This site asks a binder to cover exposed leucine, alanine and tyrosine side chains while satisfying a histidine and the charged groups around them, acidic on one loop and basic on a neighbouring segment. The target is an AMP-binding enzyme C-terminal domain-containing protein from Endopterygota.

Target sequence: MAASTRAVSPTELENLILEIEGIIDAAVVGVPDDLAGEVPRAYVVTKPGQNLNEEDIQKFVSSKVTHYKKLAGGVKFINSIPRNPSGKILRNELKIQHS

The starting design is a 78-residue minibinder that meets the site with two helices: SREEILEVLAAINYDIKVINGAINKLREVARNAKYMSEEEAAEKYRYYARRLLKQLEYFVADTRELRRLLREARREAQ

Computed backbone of the complex, before any changes:
């Protein structure tokens, strides 16, 4: 069985992040890693006045997923997540604009 | 369960991939050491060795979990 081919679902990680009090929106994309090939990175939008930092988000996600699904690409805080008119996340624009 | 076993197998294969990558990087540093300062080579050795050791800890933990799940599955089949 080729276990290395079990995909990390961006949607699974996005849904977990959205469970955190104070998060309005979340998007997960793959970013390059020299040993793992690709690792997940999260982009998050928080409510005004929230005191969430990367460590808070990392601890929450790490407590809920197997280690290879952790956000090894980090967490970036942004003002809004780009979407098309149908509501689909424009993941390539995130990679270009906030790399 | 079958899903738990598959998940642990996925983790183990990821561990092996990263372990092999770190070993290959250490070999590359060794081959290129004559073109580096002592400080640069030491930094690269330390970085990849730490990555290797961390992933070996995950590998050991994952293999222990797999053994636990297989023992549980054998009891349920009796």
């Amino acid at each position: 069985m080729a276990a290395s081919t079990r995909a990390v679902s961006p949607t699974e990680l996005e849904n977990l992040i959205l469970e955190i009090e104070g998060i309005i929106d979340a998007a997960v994309v793959g970013v390059p890693d020299d040993l793992a090939g690709e690792v997940p990175r999260a982009y998050v939008v928080t409510k005004p006045g929230q005191n969430l930092n990367e460590e808070d988000i990392q601890k929450f996600v790490s407590s809920k997923v197997t280690h290879y699904k952790k956000l090894a690409g980090g967490v970036k805080f942004i003002n809004s997540i780009p979407r098309n008119p149908s509501g689909k996340i424009l993941r390539n624009e995130l990679k270009i604009q906030h790399s | 369960s079958r899903e738990e076993i598959l998940e642990v197998l996925a983790a183990i294969n990821y561990d092996i991939k990263v372990i092999n990558g770190a070993i290959n990087k250490l070999r590359e540093v060794a081959r290129n050491a004559k073109y580096m300062s002592e400080e640069e080579a030491a930094e690269k050795y330390r970085y990849y060795a730490r990555r290797l050791l961390k992933q070996l800890e995950y590998f050991v933990a994952d293999t222990r979990e797999l053994r636990r799940l297989l023992r549980e599955a054998r009891r349920e089949a009796q």

Every statement about binding comes from scoring a predicted interface, so neither structures nor outcomes are measured. Each trial edits the template, the best design so far, and is compared with it. Residues belong to the binder unless labelled as the target's.

Trial 1 changes E to W at position 7 and Y to T at position 58. E7, on the first helix, forms salt bridges with target R6 and K69 and hydrogen bonds with target T66 and Y68. Y58, on the second, contacts target H67 and K70. The variant scores far below the template. No reliable pose emerges, and either edit could be responsible.

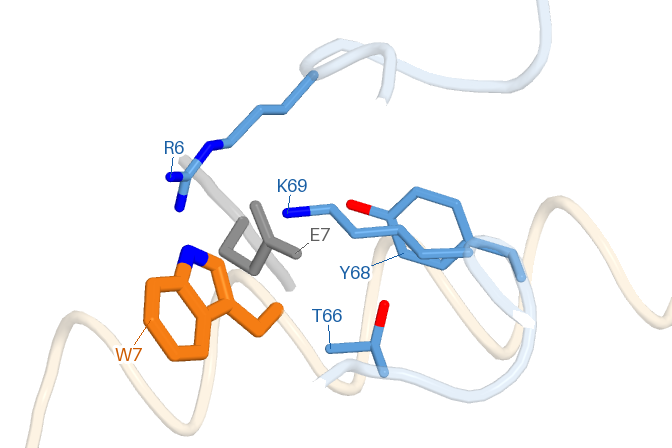
E to W at position 7 is shown with the old side chain gray, the new one orange, and target R6, T66, Y68 and K69 blue. These views use one predicted model apiece and draw its polar contacts as dashes; the description keeps to bonds found in a majority of the models.

Trial 2 changes E to P at position 3 and D to Y at position 15. E3 pairs with target R6, and D15 hydrogen-bonds to target H67. Predicted affinity falls sharply. The binder's placement becomes uncertain; proline may disturb the helix, or tyrosine may crowd the histidine.

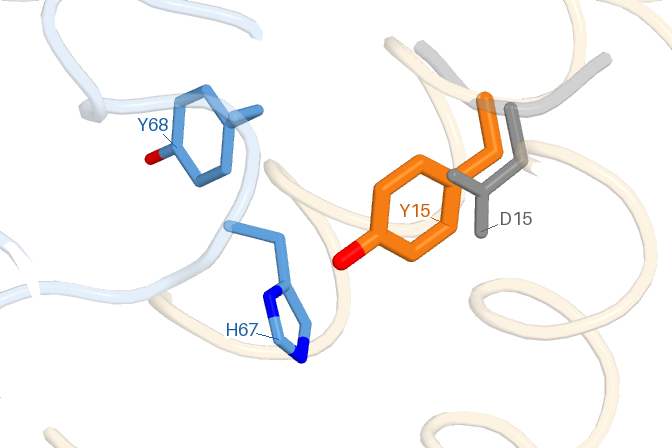
D to Y at position 15, beside target H67 and Y68.

Trial 3 changes L to D at position 6, which grazes target R6, and A to K at position 11, which rests against target Y68. The pair is predicted to diminish binding greatly. No dependable complex results, though lysine plausibly lacks room beside the ring.

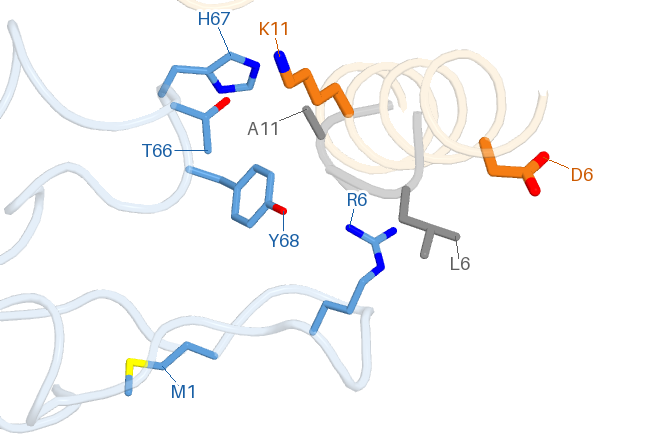
A to K at position 11 and L to D at position 6, near target R6 and Y68.

Trial 4 changes Y to F at position 14, whose ring lies against target A36, H67 and Y68. Predicted affinity rises, and F14 enters the template. The contacts persist, suggesting that the hydroxyl is an unhelpful polar group on this patch.

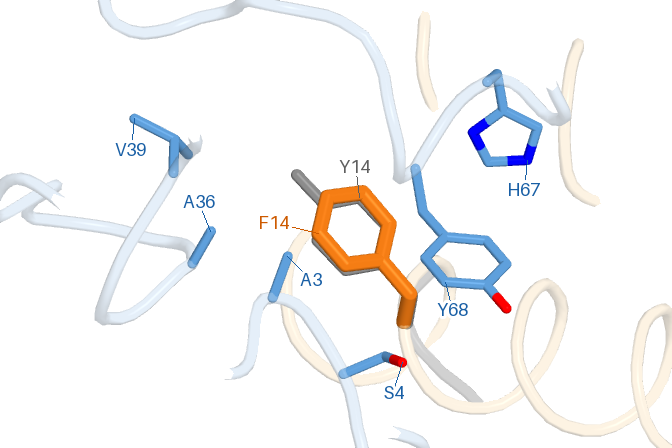
Y to F at position 14, among target A36, H67 and Y68.

Trial 5 changes D to E at position 15 and Y to Q at position 58. Both old residues contact target H67, and Y58 also hydrogen-bonds to target K70. The result scores far below the template. Both replacements hydrogen-bond to target H67, but the bond to target K70 disappears, as does the salt bridge from binder R51 to target D33. Satisfying the histidine alone appears insufficient.

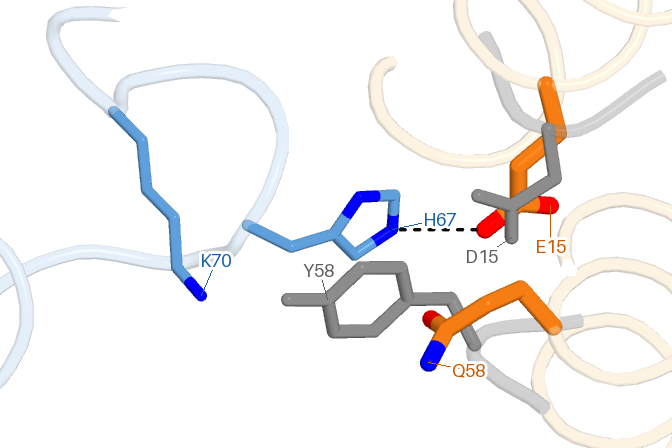
Y to Q at position 58 and D to E at position 15, with target H67 and K70.

Trial 6 changes A to N at position 10, which touches target R6 and Y68, and F to M at position 14, which covers target A36, H67 and Y68. The edits are expected to reduce affinity. N10 loses target R6, M14 loses target H67, and binder E7 and Y58 also shed contacts, perhaps reflecting a looser fit.

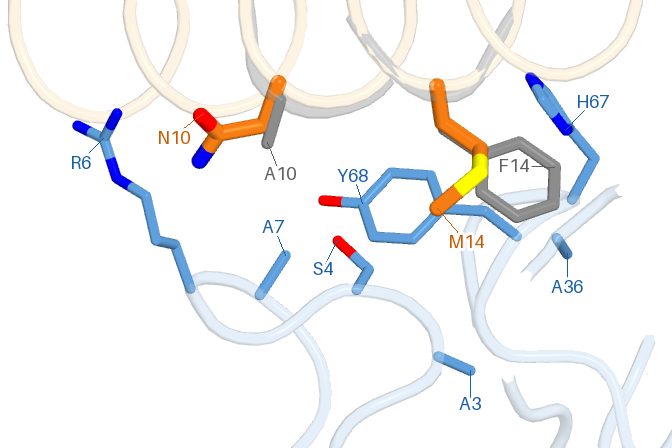
F to M at position 14 and A to N at position 10, near target R6, A36, H67 and Y68.

Trial 7 changes E to D at position 7 and G to A at position 21. E7 engages target R6, T66, Y68 and K69, while G21 scarcely reaches target L35. The variant scores above the template, and both edits are kept. D7 retains the polar bonds except that to target R6. A21 and A22 now meet target L35, while binder K17 stops packing against target A36. Better leucine coverage or the shorter acid could explain the gain.

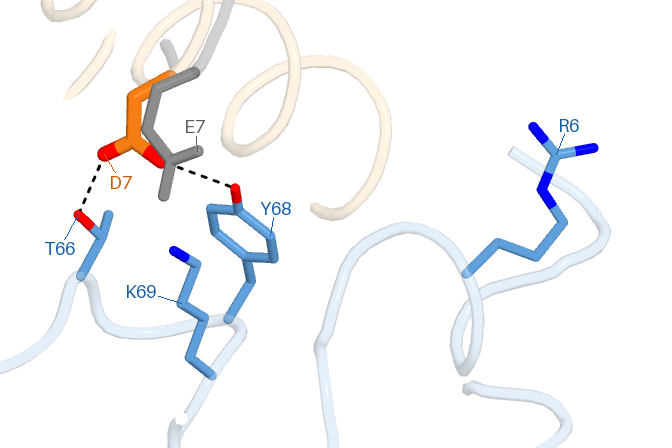
E to D at position 7, with target R6, T66, Y68 and K69.

Trial 8 changes A to V at position 10, which sits against target Y68. Predicted affinity is essentially unchanged, and the template keeps alanine. Valine touches the same ring, so its extra bulk seems merely tolerated.

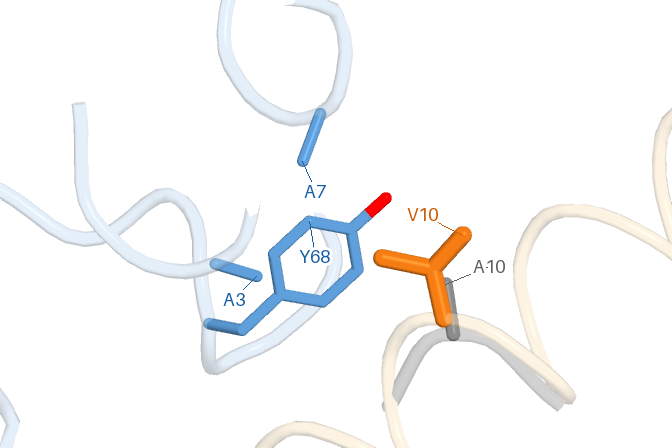
A to V at position 10, near target A3, A7 and Y68.

Trial 9 changes A to W at position 21, in contact with target L35, and Q to T at position 55, which brushes target H67. Predicted affinity falls steeply. The binder has no trustworthy pose, possibly because tryptophan cannot fit where a methyl group does, although the edits are not separated.

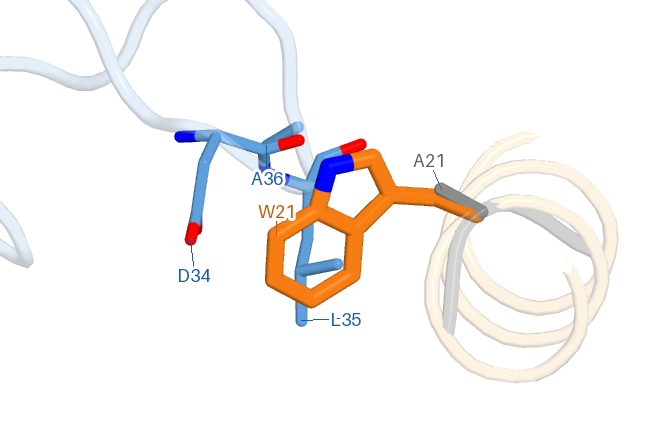
A to W at position 21, laid onto the earlier design's pose beside target D34, L35 and A36.

Trial 10 changes N to D at position 13, which has no steady target contact, and D to N at position 62, which hydrogen-bonds to target H67. This is expected to reduce affinity greatly. D13 only skims target T5, and N62 loses the hydrogen bond. That loss is a plausible cause, but the new charge at position 13 may contribute.

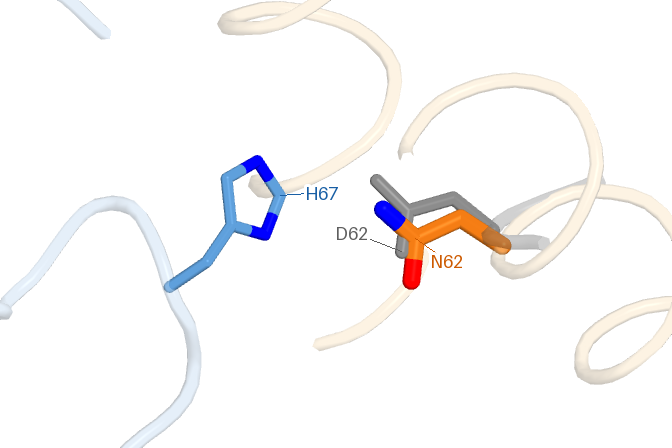
D to N at position 62, beside target H67.

Trial 11 changes D to E at position 7, which bonds to target T66, Y68 and K69, and A to G at position 10, which lies on target Y68. The variant scores below the template. E7 regains the salt bridge to target R6 but lacks the bond to target Y68, which G10 hardly reaches. A weaker hold on that tyrosine is the likely cost.

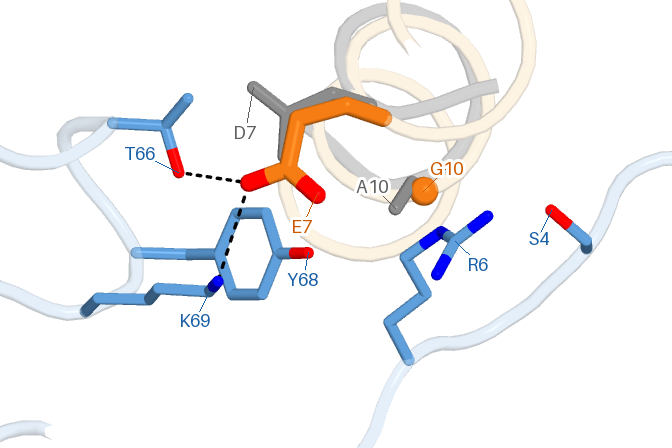
D to E at position 7 and A to G at position 10, with target R6, T66, Y68 and K69.

Trial 12 changes A to L at position 21 and R to M at position 51. Both old residues contact target L35, and R51 also pairs with target D33. The combination is predicted to diminish binding severely. Without a reliable pose, crowding by leucine and loss of the positive charge remain competing explanations.

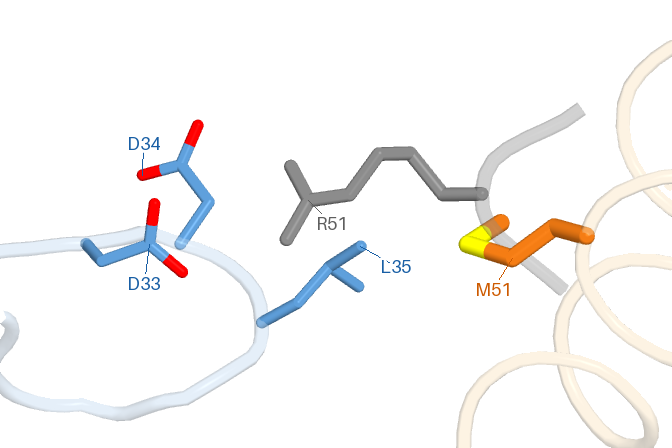
R to M at position 51, beside target D33, D34 and L35.

Trial 13 changes D to W at position 7, the polar partner of target T66, Y68 and K69. Predicted affinity falls by a wide margin. W7 lies against target R6 with none of those bonds, and binder A10 loses target Y68. A large ring apparently cannot replace the carboxylate.

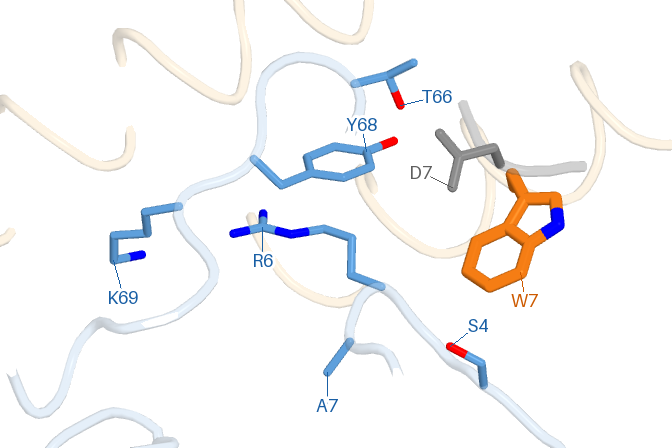
D to W at position 7, near target R6, T66, Y68 and K69.

Trial 14 changes V to T at position 18, which contacts target L35 and A36. The variant scores about level with the template, so valine stays. Threonine keeps both contacts, probably because it has a similar branched shape.

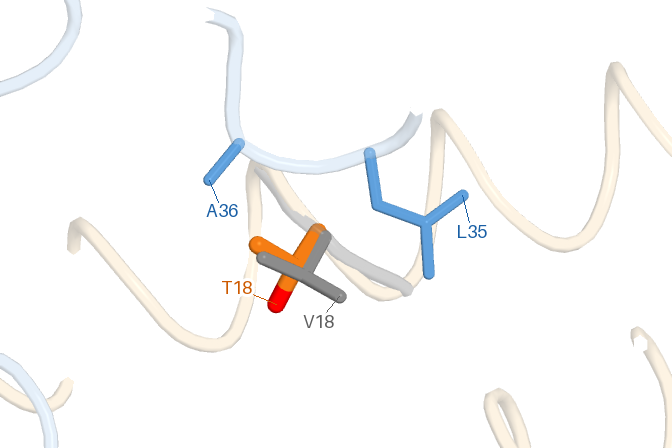
V to T at position 18, with target L35 and A36.

Trial 15 changes A to G at position 10, removing a methyl group that rests on target Y68. The edit is expected to reduce affinity. G10 makes only slight contact, although binder K17 regains its packing against target A36. Lost packing or glycine's weak helix preference may be responsible, and this edit could account for trial 11 by itself.

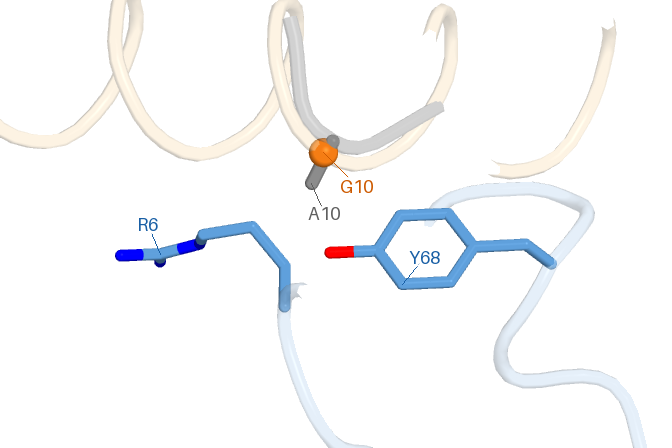
A to G at position 10, near target R6 and Y68.

Trial 16 changes A to V at position 10, against target Y68, and E to R at position 65, which lacks a steady target contact. The pair is predicted to boost binding and joins the template. V10 keeps the ring contact, and R65 just brushes target T66. Since valine alone is neutral in trial 8, the gain points to R65, alone or with V10, though its contacts do not explain why.

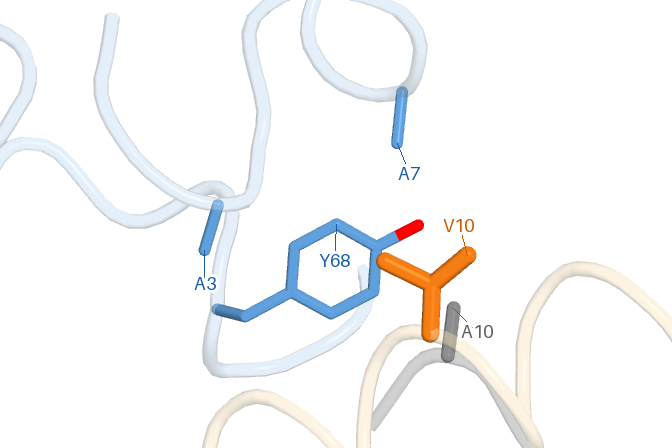
A to V at position 10, with target A3, A7 and Y68.

Trial 17 changes D to E at position 7, which engages target T66, Y68 and K69, and F to Y at position 14, which covers target A36, H67 and Y68. The variant scores below the template. E7 loses target Y68, while Y14 keeps the ring's contacts. The result agrees with trials 4 and 7 without separating the two edits.

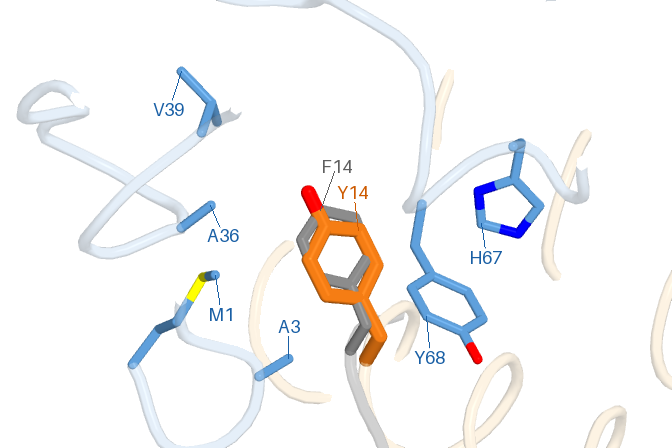
F to Y at position 14, among target A36, H67 and Y68.

The best design comes from trial 16 and scores far above the start, with a confidently predicted interface. It carries D7, V10, F14, A21 and R65: SREEILDVLVAINFDIKVINAAINKLREVARNAKYMSEEEAAEKYRYYARRLLKQLEYFVADTRRLRRLLREARREAQ

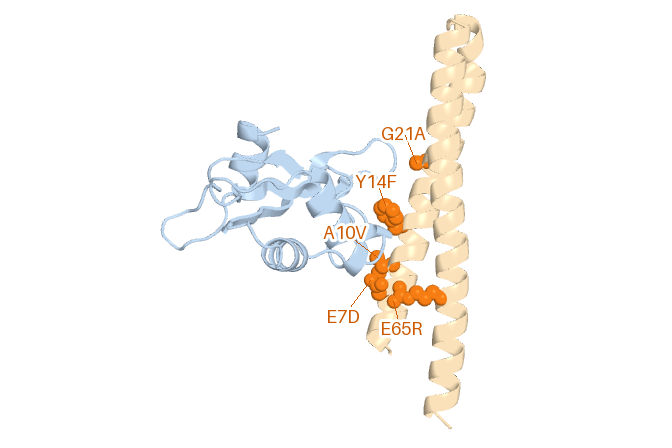
The final complex has the target in pale blue, the binder in pale orange, and side chains that differ from the start as orange spheres.

The predictions favor a nonpolar stripe along the first helix, flanked by polar anchors. Position 7 suits an acid, probably aspartate over glutamate, facing target T66, Y68 and K69. Position 14 favors phenylalanine over tyrosine, and position 10 favors alanine or valine against target Y68, alongside binder A11. Target L35 is covered by binder A21, A22 and a small branched residue at position 18. Arginine at position 65 appears helpful in the presence of V10.

The best-scoring design also keeps D15, Y58 and D62 around target H67 and pairs binder R51 with target D33, although these positions are tested only in double edits. Binder K17 and Y48 supply untested hydrogen bonds to the backbone of target A36 and to target D34, respectively. The predictions disfavor tryptophan at position 7 and glycine at position 10. With less certainty, since the evidence comes from paired edits, they also argue against proline at position 3, bulky residues at positions 11 and 21, and even conservative changes around target H67.